# Substitutions in a minibinder against Lactococcus lactis YteA

A serine on a helix, with an acidic side chain one turn before it and another just after, marked the site on the target, the DegV domain-containing protein YteA from Lactococcus lactis subsp. lactis. A 63-residue minibinder faced this surface mainly with three strands. All structures and effects on binding were computed rather than measured, with each outcome judged from the predicted interface.

Target sequence: MTFQIMTDSTADLSPYYIKKHHLTVLGMTVTVGEETYETIGEAALDNSTLLAAIKKGATVHTSQINSGQFLEVFKKFASADEELLYLAFSSGLSGTYQSALIAQDMVLEEFPSAKITVVDTLAAASGEGFLVEETVKLRDSGKSLTETLEVLSDIIPRLQSRFMVDDLNHLARGGRIPKAVALVGTMANIKPLLDVDPEGRLRQVTKVRGKKKAINQLLEKSLEEMDTAYPRLLISYSGTDEIAQEIKKQAMQKKGISDVDVRPLSPTIVTHTGDGTIAIFSISRKSRE

Starting binder sequence: MKLLKKTTYTLPFKRKIKGEDYYPDYVLVIVLYELEKDGEISYKVRIRLYRTGSTPAKDYKKN

Computed backbone of the complex, before any changes:
Amino acid sequence: MTFQIMTDSTADLSPYYIKKHHLTVLGMTVTVGEETYETIGEAALDNSTLLAAIKKGATVHTSQINSGQFLEVFKKFASADEELLYLAFSSGLSGTYQSALIAQDMVLEEFPSAKITVVDTLAAASGEGFLVEETVKLRDSGKSLTETLEVLSDIIPRLQSRFMVDDLNHLARGGRIPKAVALVGTMANIKPLLDVDPEGRLRQVTKVRGKKKAINQLLEKSLEEMDTAYPRLLISYSGTDEIAQEIKKQAMQKKGISDVDVRPLSPTIVTHTGDGTIAIFSISRKSRE
Amino acid sequence: MKLLKKTTYTLPFKRKIKGEDYYPDYVLVIVLYELEKDGEISYKVRIRLYRTGSTPAKDYKKN
Repeated sequence: MTFQIMTDSTADLSPYYIKKHHLTVLGMTVTVGEETYETIGEAALDNSTLLAAIKKGATVHTSQINSGQFLEVFKKFASADEELLYLAFSSGLSGTYQSALIAQDMVLEEFPSAKITVVDTLAAASGEGFLVEETVKLRDSGKSLTETLEVLSDIIPRLQSRFMVDDLNHLARGGRIPKAVALVGTMANIKPLLDVDPEGRLRQVTKVRGKKKAINQLLEKSLEEMDTAYPRLLISYSGTDEIAQEIKKQAMQKKGISDVDVRPLSPTIVTHTGDGTIAIFSISRKSRE
Repeated sequence: MKLLKKTTYTLPFKRKIKGEDYYPDYVLVIVLYELEKDGEISYKVRIRLYRTGSTPAKDYKKN
């Protein structure tokens, strides 16, 4: 029997992909000033609107998915006697994973035989999306939930997320990096480079003078460490996609690459990164350190 | 870093839900890697435990 796959709106998955592969997706919300917006569906917050508001200095924040929202969905699958795998936005970045664990316990009160599995991806954006897409491939190839969990246990710690932001203040205000790290200062043309650590938290790795040099360093490191069993890069951006498309062209020149895909960051992620973010995701031969 | 082995177990813990005995369904994943550094071989183990459901004690098959 095949299992059902669920994730959240931080995974950078397109509406087309979600529908095609029968995914269940819960959306976080974004508040801009006093207005609260959905991040999925027809009324989903548009990135250009969000970025314009951020540029004008509007107060922005995101709301995690709560246990009541998870319980409603988990009951639906439990009552249908369906096995569900939820791939969660990193526990290092949000309380969403913990809310899902609470709902997993709660659903047993009404449905003691519920088959709900919750996995912490320790990832965000197209890194989380990468793991969802690999899970879809496994399910559609006929792998069981157990066989899928075996693969995920291996590749989650080997998913590398490398990104550049224009400045750290958006991440610091959202509590996704220590404010002390952001206080090191923002200088024109100095670009912070970040990754995701073994606990699923963001950290600054270095600073690089010049956007082009920073981007080349992200790409070079990603390609150098990429596991050839997973010959794929995902690239996410906020703002215009011009730089991301250039990175794709450069990556496609490397022998052995089978796929390079460019996607916008979801509004939930953009709220915390701001404009001008470039991120590269790959499965590495090495675990995060 | 080279994947050598994955092993999966079902664990026989009991818990009560609405006064009935259930065995939780767990997947325990143990992943063994071989590492090479400076010509030296070493090993790394990762362990992950997932709760995947529960089985009523009346339906539990002991093997």

Each mutant was made from the best design so far, called the parent, and compared with it. The starting binder was the first parent.

Mutant 1. What K18H, T52F and T55Q did, basically, was reduce predicted binding sharply. In the parent, the binder's loop residue Lys18 hydrogen-bonded to the backbone of target Glu109. On the third strand, Thr52 rested against target Thr117 and Leu145, while Thr55 grazed target Lys115. The mutant could not be placed reliably, so its contacts were unknown. A phenyl ring may have been too large for the space threonine occupied, although that substitution was not tested alone.

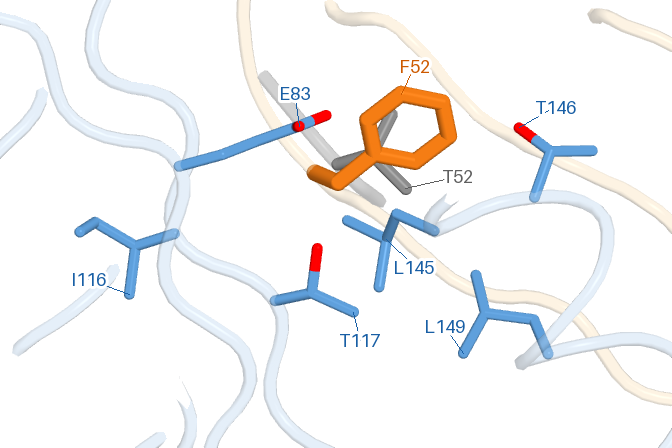
T52F near target Thr117, Leu145 and Leu149, with the old side chain gray, the new one orange and target residues blue. In every panel, a dashed line is a polar contact in that particular model; the text follows the consensus of the predictions, so the two can differ.

Mutant 2. For the K6E, V29A and V31G mutant, the interface was predicted to bind far worse. Lys6, on the binder's first strand, had lain against target Glu150. On the second strand, Val29 had covered target Glu150 and Ser153, with Val31 just reaching that serine. No dependable binding arrangement emerged. Placing a carboxylate beside a glutamate while stripping away nearby nonpolar surface was plausibly costly, and glycine may also have destabilized the strand.

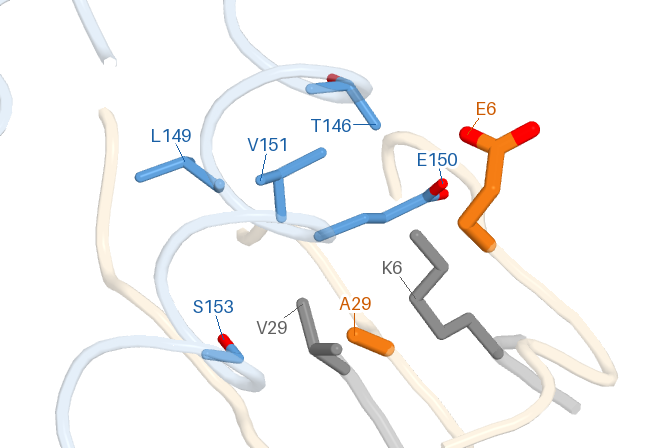
K6E and V29A, laid onto the parent's pose near target Leu149, Glu150 and Ser153.

Mutant 3. Engineered into the parent, P24I and R48N greatly tightened predicted binding. On the binder's third strand, Arg48 had only leaned on target Ser153, whereas Asn48 kept that contact and added a hydrogen bond, its short amide suiting a nearby hydroxyl. On the second strand, Pro24 had made no lasting contact, and Ile24 brushed target Leu108. Removing proline may also have favored a regular strand.

Elsewhere, binder Ser54 gained a backbone-to-backbone hydrogen bond with target Ala114, while binder Asp25 lost its salt bridge to target Lys115 and binder Val27 left target Thr146. Either substitution could have driven the gain, and both were carried forward in the new parent.

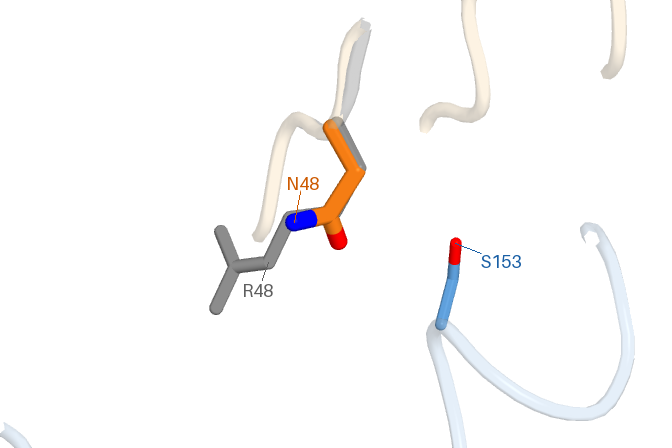
R48N beside target Ser153.

Mutant 4. After V27L, V29T and R51N, the binder was predicted to hold the target more loosely than the parent did. The longer Leu27 reached target Thr146 as well as Leu149. Binder Thr29 traded valine's packing on target Glu150 and Ser153 for a hydrogen bond to the serine. On the third strand, Asn51 stayed against target Gln104 but lacked arginine's salt bridge to target Asp105. The new contacts apparently did not repay the losses.

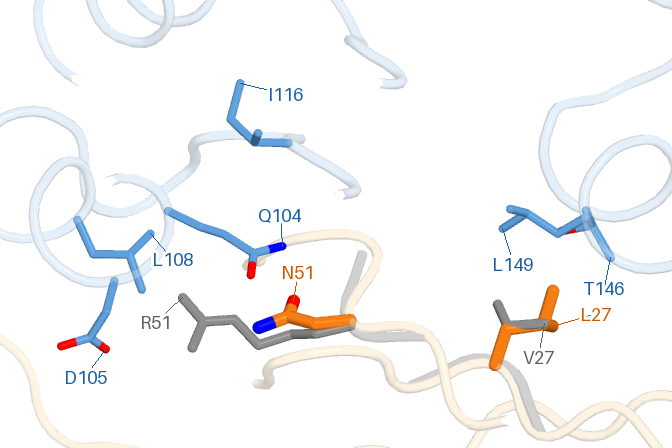
R51N and V27L with target Gln104, Asp105, Thr146 and Leu149.

Mutant 5. The combined effect of I17P, R51M and T52L was a large drop in predicted binding. Ile17, on the binder's first strand, had nestled against target Leu108 and Pro112, and proline kept neither contact. Binder Met51 lay against target Gln104 and Leu108 without the salt bridge. Binder Leu52 gave up packing on target Thr117 and Leu145 for a backbone hydrogen bond with target Ile116. Lost nonpolar contact was a likely contributor, as was a proline within a strand.

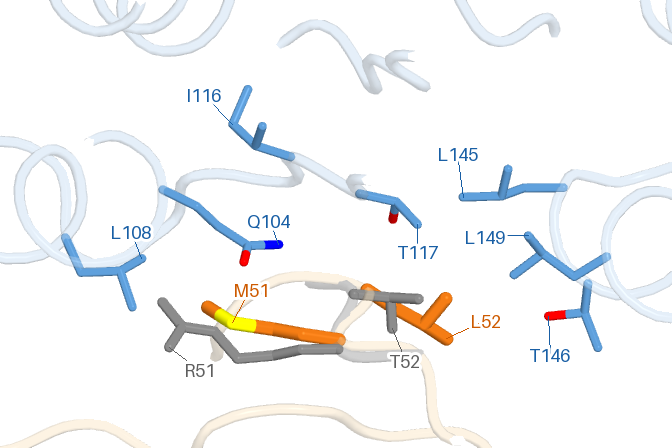
R51M and T52L among target Gln104, Leu108, Ile116, Thr117 and Leu145.

Mutant 6. With I17S, R46G and Y50F, the modelled interface bound much worse. The small, polar Ser17 no longer engaged target Leu108 and Pro112. On the binder's third strand, Gly46 lost arginine's contact with target Pro157 and its hydrogen bond to target Ser287. Binder Phe50 still covered target Val119 and Leu149 but had no hydroxyl to offer target Ser153. A new salt bridge between binder Lys18 and target Glu109 apparently could not offset these scattered losses.

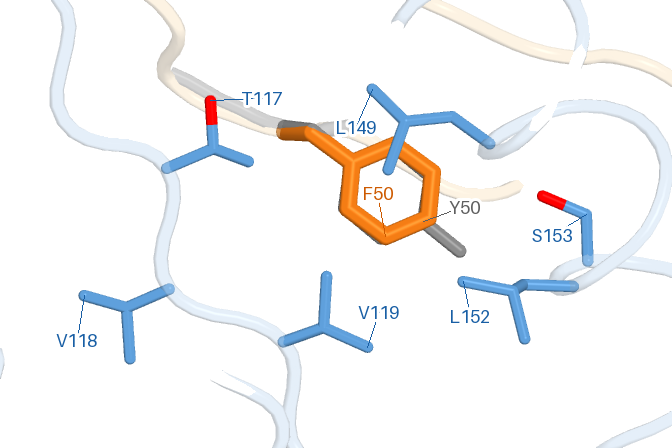
Y50F with target Val119, Leu149 and Ser153.

Mutant 7. Introduced into the parent, K6Y, R46Y and R51L loosened predicted binding. Binder Tyr6 stayed on target Glu150, and binder Tyr46 kept the contacts with target Pro157 and Ser287. Binder Leu51 exchanged the salt bridge to target Asp105 for nonpolar contact with target Leu108. The backbone bond between binder Ser54 and target Ala114 also disappeared, although new contacts formed around target Glu109. With so much preserved, the contacts pointed to no single cause.

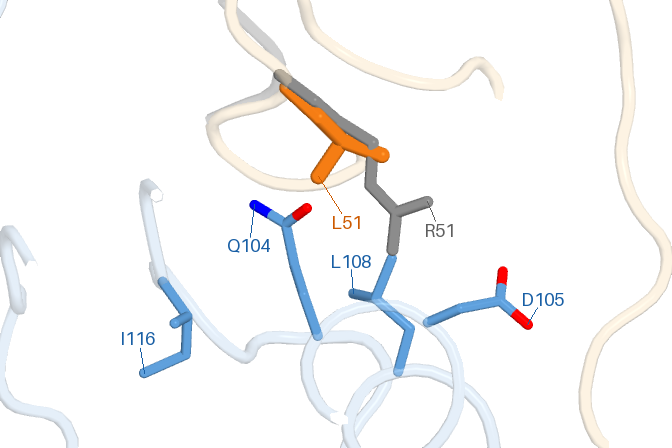
R51L near target Gln104, Asp105 and Leu108.

Mutant 8. After K44Q and R46N, the binder was expected to hold on about as tightly as the parent. The shorter Asn46 only skimmed target Ser153, Pro157 and Ser287, losing arginine's hydrogen bond to the last. Nearby on the binder's third strand, Gln44 formed its own hydrogen bond to target Ser287, which lysine had scarcely reached. One position may have compensated for the other. The parent was retained.

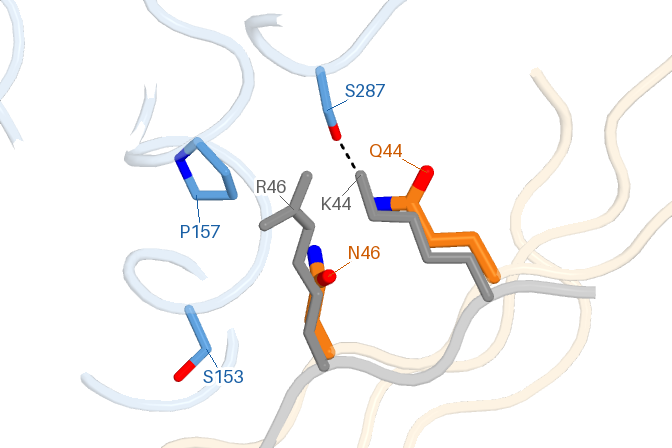
R46N and K44Q with target Ser153, Pro157 and Ser287.

Mutant 9. What R15V and I17F did was weaken predicted binding severely. Arg15, on the binder's first strand, had formed a salt bridge with target Asp105, which valine could not replace. Binder Phe17 left target Leu108 and Pro112 and merely grazed target Glu109, hinting that shape mattered here as well as hydrophobicity. Farther off, binder Asn48 lost its hydrogen bond to target Ser153, so the disturbance seemed to spread across the interface.

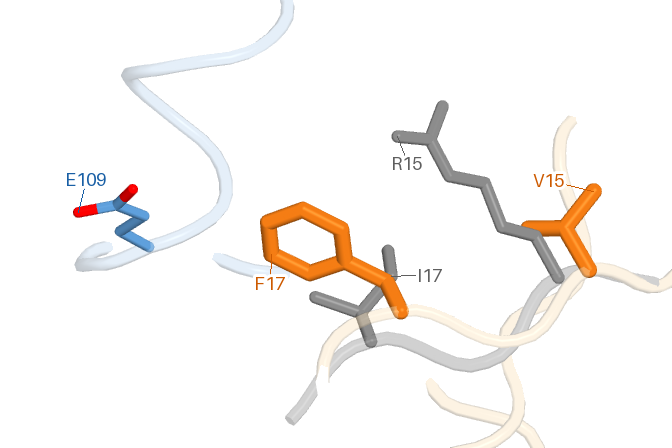
I17F and R15V near target Glu109, with the parent laid onto the mutant's pose.

Mutant 10. For the Y50E, T52Y and P56N mutant, computed binding was far poorer. All three positions lay on the binder's third strand, where Tyr50 had covered target Val119 and Leu149, Thr52 had met target Thr117 and Leu145, and Pro56 had lightly touched target Ser113. The new complex was too uncertain to yield contacts. A charge against the nonpolar patch was probably unfavorable, and tyrosine at binder position 52 may have added crowding.

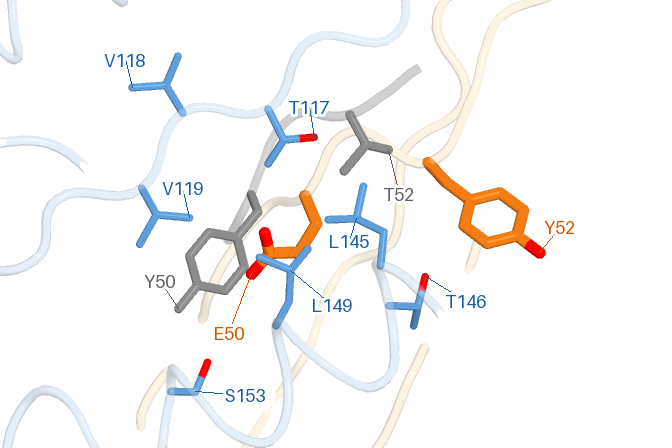
Y50E and T52Y, laid onto the parent's pose near target Thr117, Val119, Leu145 and Leu149.

Mutant 11. Built into the parent, K6I, V29I and K44Q tightened predicted binding. With an extra carbon, binder Ile29 reached target Leu149 while keeping target Glu150 and Ser153. Binder Ile6 lay against target Glu150 as lysine had, and binder Gln44 this time only brushed target Ser287. Nearby, binder Val31 settled onto target Ser153, and binder Tyr33 gained a hydrogen bond to the backbone of target Asp154. Fuller packing along this helix was a reasonable explanation, though no substitution was isolated. All three were carried forward in the new parent.

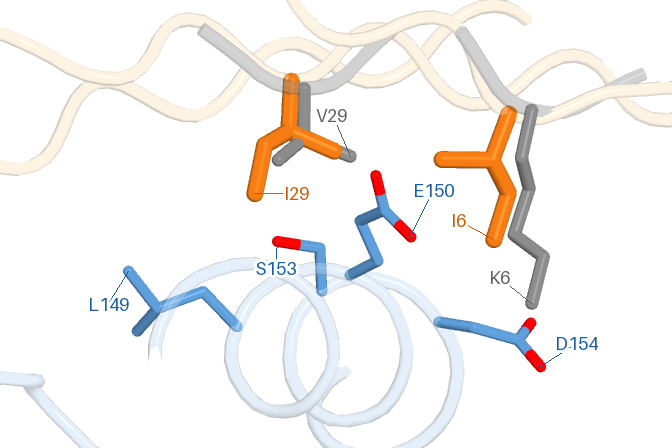
V29I and K6I against target Leu149, Glu150, Ser153 and Asp154.

Mutant 12. After Y22L and R51T, the binder's predicted grip was about the same as the parent's. On the second strand, Leu22 kept tyrosine's contact with target Pro112 and added target Glu109. Binder Thr51 still used its backbone to hydrogen-bond to target Gln104 but lost the salt bridge to target Asp105. Binder Met1 also left the target, while binder Thr10 gained a hydrogen bond to target Glu150. The salt bridge thus appeared dispensable, at least in this combination. The parent stayed unchanged.

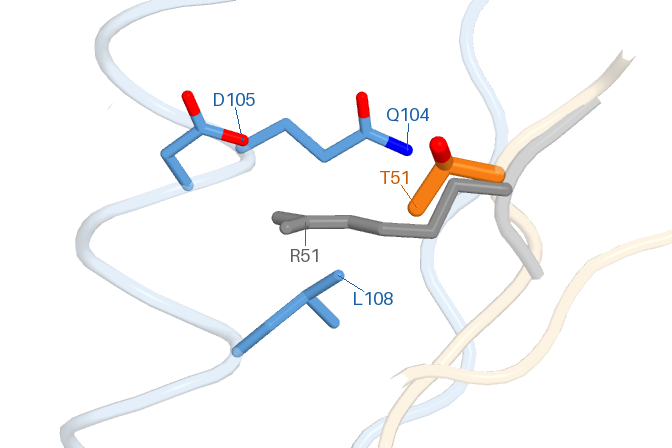
R51T beside target Gln104, Asp105 and Leu108.

Mutant 13. In essence, I6K and T8H reduced predicted binding. The restored Lys6 still rested on target Glu150. Further along the binder's first strand, His8 preserved threonine's hydrogen bond to that glutamate and also reached target Thr146. These local contacts did not explain the decline. A shift in the third strand might have contributed, since binder Ser54 lost its backbone bond with target Ala114 as binder Thr52 gained one with target Ile116.

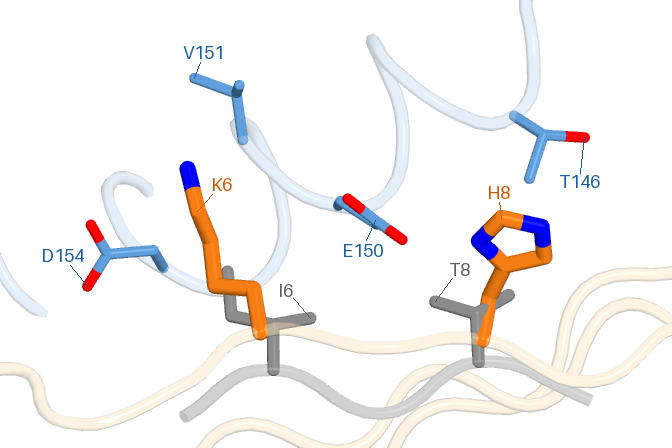
T8H and I6K with target Thr146, Glu150 and Asp154.

Mutant 14. With L3P, K18E and Q44T, the interface was computed to bind far worse. Binder Glu18 could not donate lysine's hydrogen bond to the backbone of target Glu109, and that acidic stretch may have repelled it. Binder Pro3 and Thr44 lost only glancing contacts, with target Asp154 and Ser287 respectively, although proline could have distorted the first strand. Binder Met1 also came away from target Arg158, Lys286 and Ser287, but that loss had been tolerated in mutant 12.

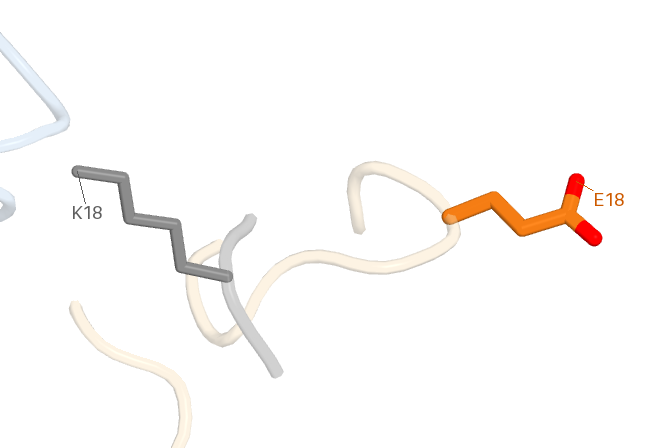
K18E, with the parent laid onto the mutant's pose and no target residue close enough to draw.

Mutant 15. Placed in the parent, K18Q and R51H loosened modelled binding. Binder Gln18 maintained the hydrogen bond to the backbone of target Glu109. Binder His51 lay against target Gln104 and Leu108 but lost target Asp105, and binder Ser54 parted from target Ser113 and Ala114. Because threonine had been tolerated at binder position 51, the missing salt bridge alone was an unlikely explanation. The altered strand contacts, or less positive charge overall near an acidic helix, may have mattered more.

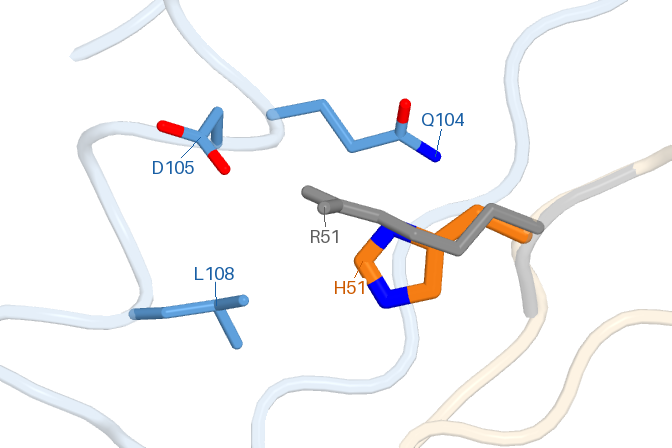
R51H near target Gln104, Asp105 and Leu108.

Mutant 16. After T8Y, Y22F and N48T, the binder was expected to hold the target less firmly than the parent did. Binder Tyr8 lay on target Thr146 and gave up the hydrogen bond to target Glu150, while binder Phe22 remained on target Pro112. Binder Thr48 hardly reached target Ser153 and made no hydrogen bond to it. The backbone link from binder Ser54 to target Ala114 was also absent. Together, these polar losses could have accounted for the result.

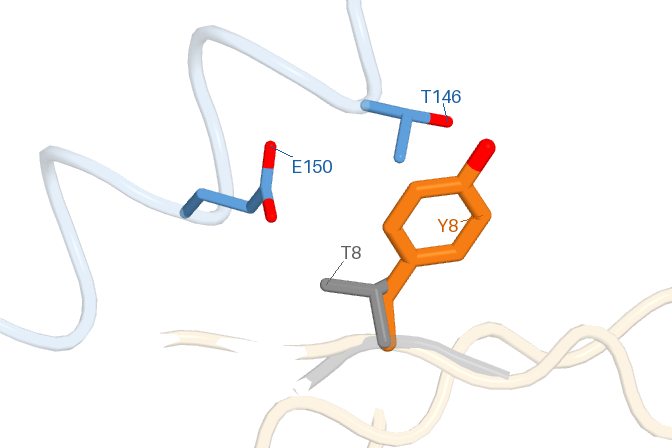
T8Y with target Thr146 and Glu150.

Mutant 17. What Y22R and Q44E did was cut predicted binding steeply. Binder Arg22 still met target Pro112 and added target Leu108, and binder Glu44 grazed target Ser287 as glutamine had. Elsewhere, binder Met1 left target Arg158 and Ser287, and binder Ile6 moved from target Glu150 to Asp154. The new charges may have shifted the binder, but the contacts did not explain so large a decline.

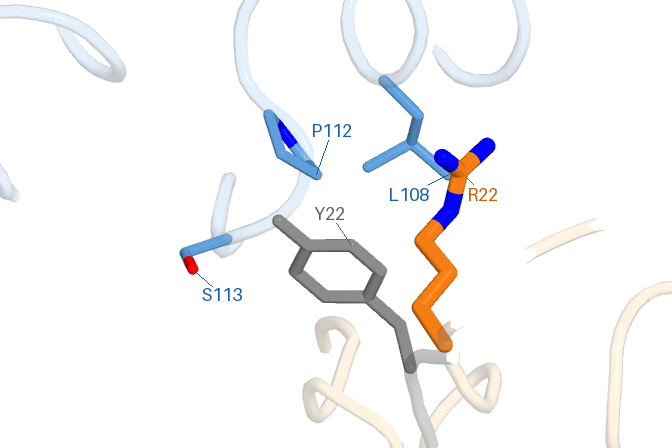
Y22R beside target Leu108, Pro112 and Ser113.

The best design overall was mutant 11, which carried K6I, P24I, V29I, K44Q and R48N. Its modelled interface was confident, and it was predicted to bind far better than the starting binder.

Final binder sequence: MKLLKITTYTLPFKRKIKGEDYYIDYVLIIVLYELEKDGEISYQVRINLYRTGSTPAKDYKKN

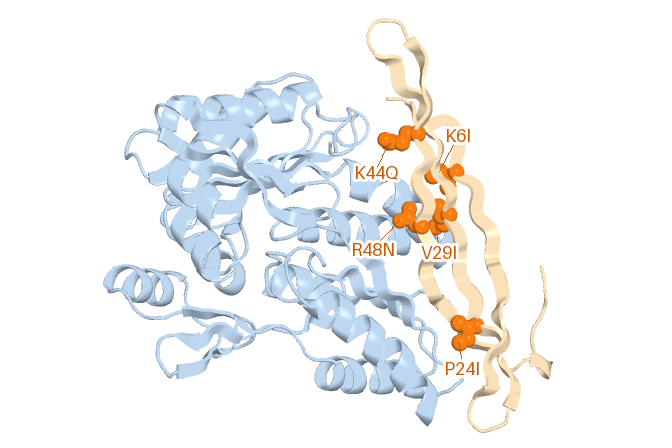
The final complex, with the target pale blue, the binder pale orange and side chains that differ from the start as orange spheres.

The predictions favored close packing and well-placed hydrogen bonds along the target helix bearing Leu149, Glu150, Ser153 and Asp154. On the binder, that meant branched nonpolar side chains at positions 6, 29 and 31, with Thr8, Tyr33 and Asn48 supplying polar partners. Binder Tyr50 did both jobs, laying its ring on target Val119 and Leu149 and offering its hydroxyl to target Ser153. Because substitutions always came in groups, these preferences remained inferences.

Across the site, the predictions favored binder Ile17 against target Leu108 and Pro112, isoleucine over proline at binder position 24, and the binder's basic Arg15 and Lys18 near target Asp105 and Glu109. They also favored a compact Thr52 and a third strand that paired binder Ser54 with the backbone of target Ala114. The binder's Arg46 and Arg51 were each replaceable in one combination, though no replacement brought a gain. The changes to avoid, judging from the mutants with weaker predicted binding, were new prolines or glycines in the binder's strands, larger side chains at position 52, loss of isoleucine at 17, and glutamate at 6, 18, 44 or 50.